The starting design is a 94-residue minibinder that lays its first helix across its target, a DUF2262 domain-containing protein from Clostridium, and pairs its first strand with a target strand.

Target: MSNIFKKVLKTEKNLLEDNTGALVKEVVGIVSINGVSAGRARKEKLWTLRFELDEWRYLGEGLKNSKLNVMKKVTDEQLKDIQNTIKAETIVKIKLSIDYKSTGDRADAIFEEFVEEVSDDIELNECLEKLKEPITYEDSYFGTLTFDRMVNWYGRTIEWNDENISLSLLIDDREDINSSLEVAKVLFENQLKWQGKVSDYAVEQLLSLKNEVWLQEGEEELTADEFKSRMKLEAITVNPNGDFEFWHNDGDLFWGHSILVSGNLNRGFDFADIPG

Starting design: RRRRRRRRRYRRERRISPKLVYLIRIKLREHLGFFPDVRRAFDSGSSLEVTIENGGKTVTIDFTVEDFEIVFTYHFENEDDDREFLGFRFFRRR

Along that helix, binder Lys19, Arg25 and Glu30 form salt bridges with the target's Asp148, Glu245 and Arg50. Binder Ser47, Glu49 and Thr51 make backbone hydrogen bonds to the target's Arg42, Arg40 and Ala38, respectively. Every structure and binding outcome here is a computer prediction, not a measurement.

## Mutant 1: position 30

Does changing Glu30 to Arg weaken the interaction with the target?

Result: Yes, the predicted interaction weakens. This helix residue trades its salt bridge with the target's Arg50 for one with the target's Glu52, and the binder shifts. A positive charge probably suits the neighborhood of Arg50 less well, so Glu30 stays.

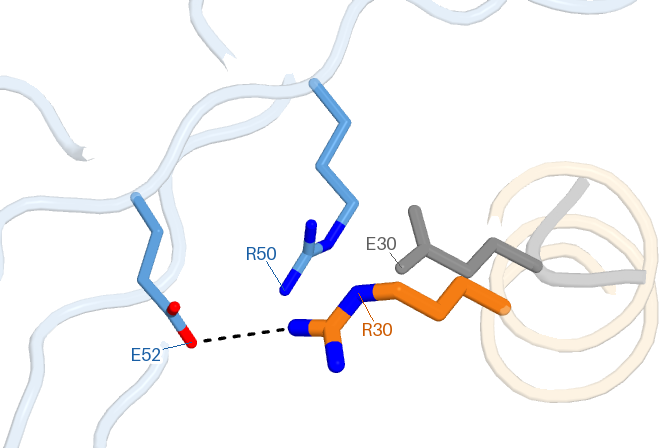
Glu30 to Arg beside target Arg50 and Glu52, with the old side chain gray, the new one orange and target residues blue. Dashes in these pictures mark polar contacts in a single prediction; the text goes by what most predictions agree on, which may be fewer bonds.

## Mutant 2: position 31

Is changing His31 to Trp beneficial, detrimental or neutral?

Result: Beneficial, by prediction. From the first helix, histidine hydrogen-bonds to the target's Ser37 and touches Ala38. Tryptophan gives up that bond in this model but spreads across the target's Ala38, Gly39, Thr48 and Arg50. Its broad ring likely fills the space left by the small strand residues. This becomes the best design so far.

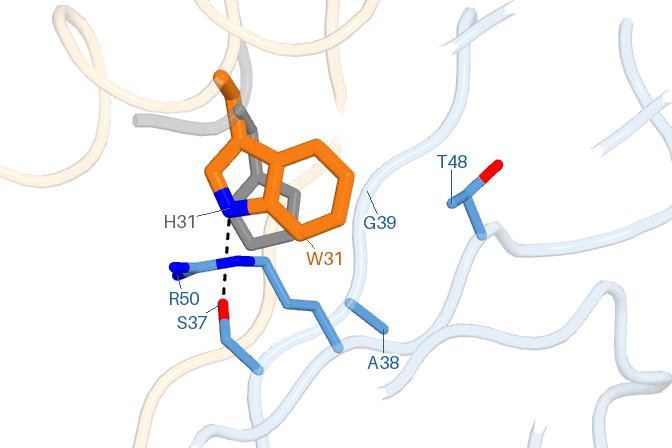
His31 to Trp, with target Ser37, Ala38, Gly39, Thr48 and Arg50.

## Mutant 3: positions 21 and 53

Is the binder worse than the best design so far after changing Val21 to Ser and Glu53 to Ile?

Result: Yes, it is predicted to bind worse. On the helix, Ser21 still touches the target's Trp247, as valine did. On the first strand, Glu53 brushed the target's Asn34, Gly35 and Gln83, among others, while isoleucine makes no lasting contact. The binder moves, and its Tyr22 loses a hydrogen bond to the target's Glu245. This pair alone cannot show which change is responsible, and both are dropped.

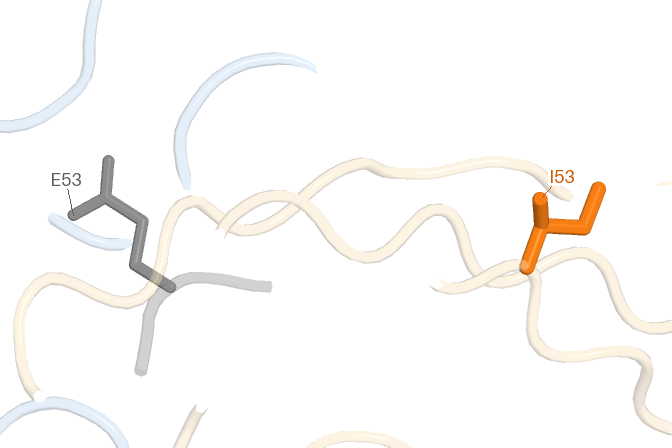
Glu53 to Ile, with the old binder laid onto the new pose and no target residue close enough to draw.

## Mutant 4: position 53

Does changing only Glu53 to Ile leave the target bound more firmly?

Result: No, far less firmly in the prediction. Isoleucine again loses glutamate's light contacts, the binder repositions, and its Ser47 and Glu49 lose their backbone bonds to the target's Arg42 and Arg40. Glu53 may help position the strand, though the previous mutant carries the same change without losing those bonds. Glu53 stays.

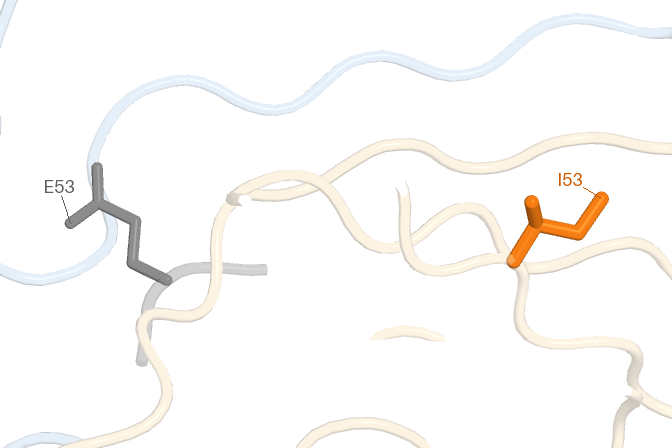
Glu53 to Ile alone, with the old binder overlaid on the new pose and no target residue within drawing range.

## Mutant 5: position 32

Would changing Leu32 to Arg strengthen the binder's grip?

Result: No, the predicted grip is much weaker. Neither side chain holds a contact with the target, so direct contacts do not explain it. The binder shifts, and its neighboring Trp31 leaves the target's Arg50. Perhaps leucine supports the helix in a way a charged residue cannot. It is retained.

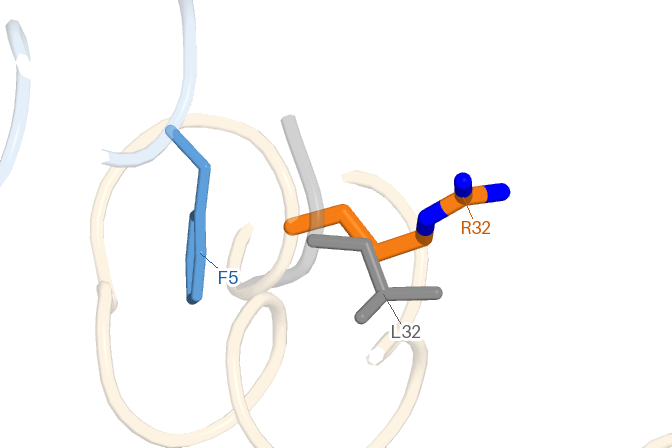
Leu32 to Arg, with target Phe5.

## Mutant 6: positions 31 and 35

What do Trp31 to His and Phe35 to Asp together do to binding?

Result: Predicted binding is about unchanged. His31 recovers its hydrogen bond to the target's Ser37. In the loop after the helix, Phe35 rested against the target's Thr48, Arg50 and Met71, whereas Asp35 hydrogen-bonds to Thr48. These polar contacts may offset the lost aromatic surface. The best design so far keeps Trp31 and Phe35.

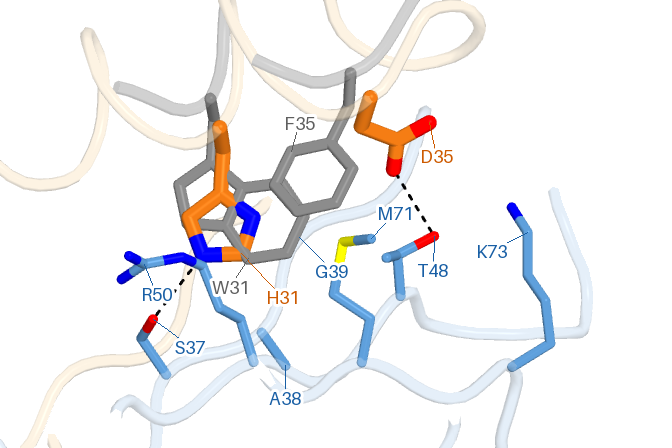
Trp31 to His and Phe35 to Asp, with target residues including Ser37, Thr48, Arg50 and Met71.

## Mutant 7: position 85

Does changing Phe85 to His weaken the interaction?

Result: No, the modelled interaction is essentially unaffected. This fourth-strand residue lets go of the target's Pro275, while binder Leu86 picks up the target's Gly276. The ring's contact appears dispensable, but the change is not adopted.

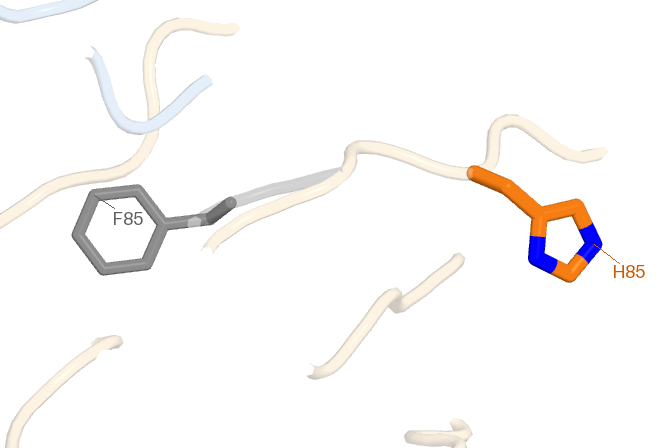
Phe85 to His, with the old binder superimposed on the new pose and no target residue near enough to show.

## Mutant 8: positions 47 and 50

Which label fits Ser47 to Tyr with Val50 to Trp: beneficial, detrimental or neutral?

Result: Strongly detrimental, as computed. Just before the first strand, Tyr47 keeps serine's backbone bond to the target's Arg42 and also leans against that residue. Within the strand, Trp50 only grazes the target's Ala38, Gly39 and Trp47, as valine did. These contacts do not account for the drop. Added bulk may strain the strand, but neither change is isolated, and both are discarded.

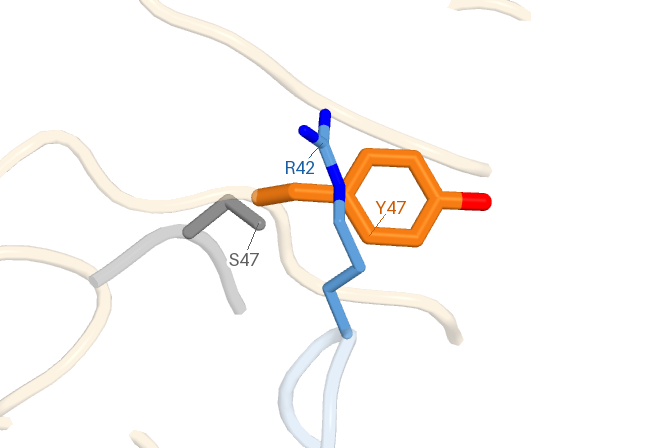
Ser47 to Tyr, with target Arg42.

## Mutant 9: positions 14 and 47

Do Arg14 to Ser and Ser47 to Arg make this a worse binder?

Result: Yes, it is expected to bind worse. In the opening loop, Ser14 loses arginine's faint contacts with the target's Trp255, Gly256 and Gly276. Arg47 loses the backbone bond to the target's Arg42, and the binder shifts. Repulsion between these arginines is plausible, though either change could be at fault. Neither is kept.

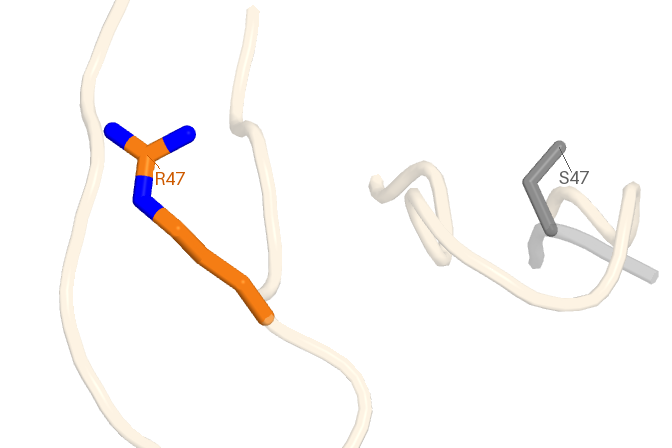
Ser47 to Arg, with the old binder placed on the new pose and no target residue close enough to include.

## Mutant 10: positions 34 and 49

Is the target held more firmly after Phe34 to Asn and Glu49 to Arg?

Result: No, about as firmly in the model. On the helix, Phe34 lay against the target's Arg50, Asn69 and Arg106, while asparagine just skims Arg106. On the strand, Arg49 replaces a salt bridge to the target's Arg40 with a like-charge encounter but keeps the backbone bond. New contacts from binder Arg7 and Arg9 to the target's Val213 and Gln216 may compensate. Both changes are set aside.

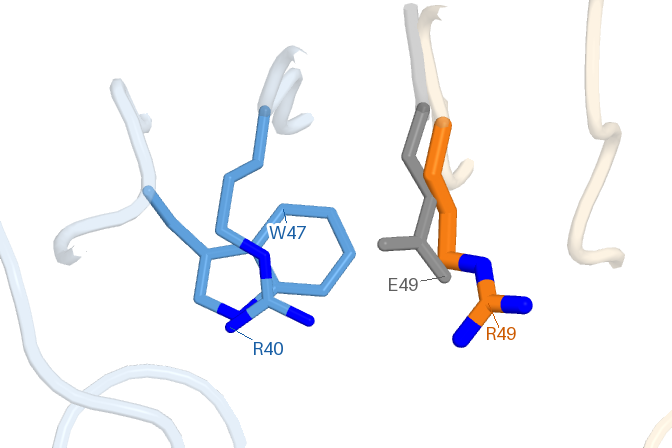
Glu49 to Arg, with target Arg40 and Trp47.

## Mutant 11: position 50

Would changing Val50 to Leu tighten the grip?

Result: No, predicted binding stays roughly where it was. Both side chains sit only loosely near the target's Ala38, Gly39 and Trp47, so this strand position seems to tolerate a modest hydrophobic swap. Valine remains.

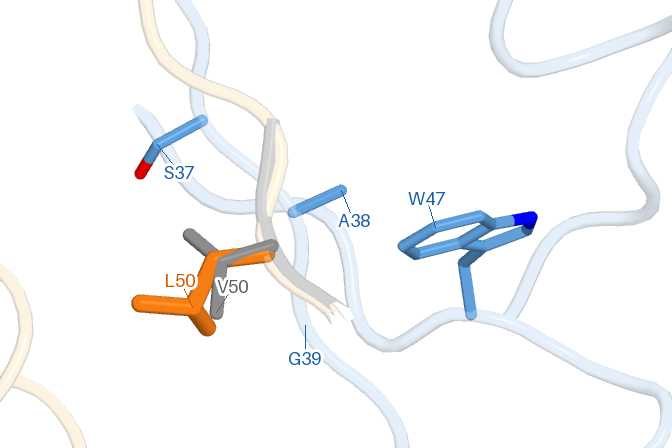
Val50 to Leu, with target Ser37, Ala38, Gly39 and Trp47.

## Mutant 12: position 93

What consequence does changing Arg93 to Tyr have for binding?

Result: Essentially none is predicted. Neither residue engages the target from the binder's tail, which probably explains the indifference. Arg93 stays.

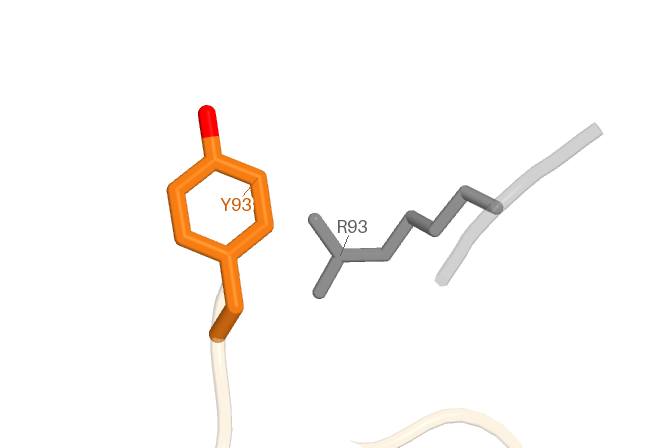
Arg93 to Tyr, with the old binder laid over the new pose and no target residue near enough to draw.

## Mutant 13: positions 35 and 85

Do Phe35 to Asp and Phe85 to Tyr weaken the interaction?

Result: No, the computed interaction is much the same. Asp35 gives up the ring's contacts and only brushes the target's Thr48 and Lys73, but binder Phe34 reaches the target's Met71, perhaps covering the gap. Tyr85 preserves the contact with the target's Pro275. Neither change carries forward.

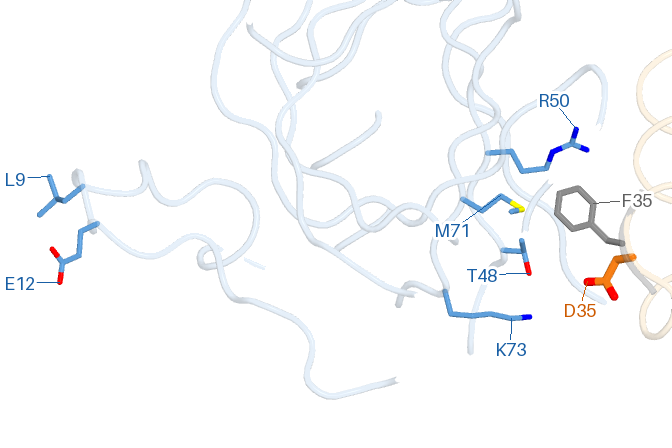
Phe35 to Asp, with target residues including Thr48, Arg50, Met71 and Lys73.

## Mutant 14: positions 48 and 54

Are Leu48 to Ile and Asn54 to Phe together beneficial, detrimental or neutral?

Result: Beneficial, according to the prediction. Both lie on the first strand. Leu48 touched the target's Arg40, and isoleucine meets its Ala41 instead. Asn54 had no stable partner, while phenylalanine reaches the target's Met150. Isoleucine generally favors strands, and aromatic rings pair well with methionine, so either could help. Both enter the best design so far.

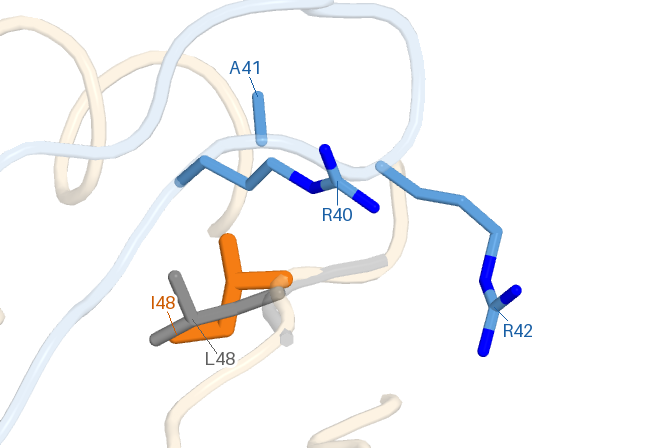
Leu48 to Ile, with target Arg40, Ala41 and Arg42.

## Mutant 15: position 23

Does changing Leu23 to Tyr make the binder worse?

Result: No, it is predicted to bind about the same. From the helix, tyrosine keeps leucine's contact with the target's Met150, adds Val151 and hydrogen-bonds to the target's Asn34. Binder Phe54 loses Met150, however, so the gains may cancel against that loss. Leu23 stays.

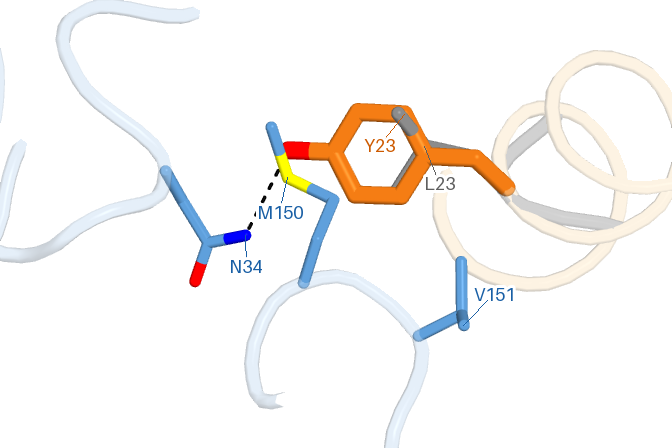
Leu23 to Tyr, with target Asn34, Met150 and Val151.

## The final design

The best design overall is mutant 14, carrying His31 to Trp, Leu48 to Ile and Asn54 to Phe. It is predicted to bind far better than the start, with a confidently modelled interface.

Final design: RRRRRRRRRYRRERRISPKLVYLIRIKLREWLGFFPDVRRAFDSGSSIEVTIEFGGKTVTIDFTVEDFEIVFTYHFENEDDDREFLGFRFFRRR

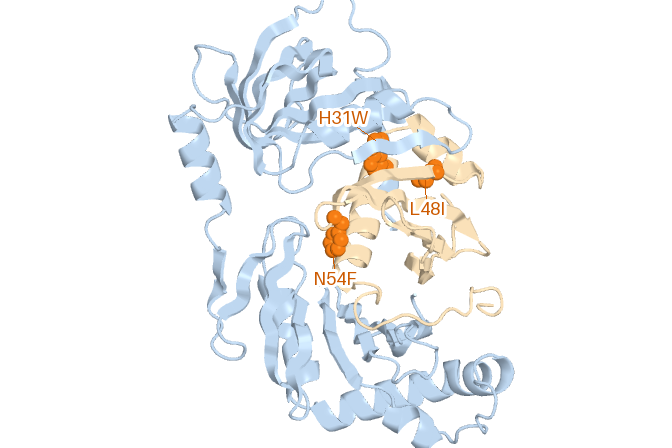
The final complex, with the target pale blue, the binder pale orange and side chains that differ from the start as orange spheres.

## What this target wants

The predictions favor a helix with an acid at binder position 30, facing the target's Arg50, and a broad aromatic at 31, covering the target's Ala38 and Gly39. Binder Lys19 and Arg25 keep their salt bridges, and Tyr22 rests on the target's Trp153, though none of these is varied.

They also favor a strand paired through the backbones of binder residues 47, 49 and 51, with hydrophobic Ile48 and Phe54, as a pair, meeting the target's Ala41 and Met150. Binder positions 23, 35, 85 and 93 appear more forgiving.

The models argue against arginine at binder positions 30 or 32 and isoleucine at 53. Large residues at 47 also deserve caution, although both unfavorable mutants there carry a second change.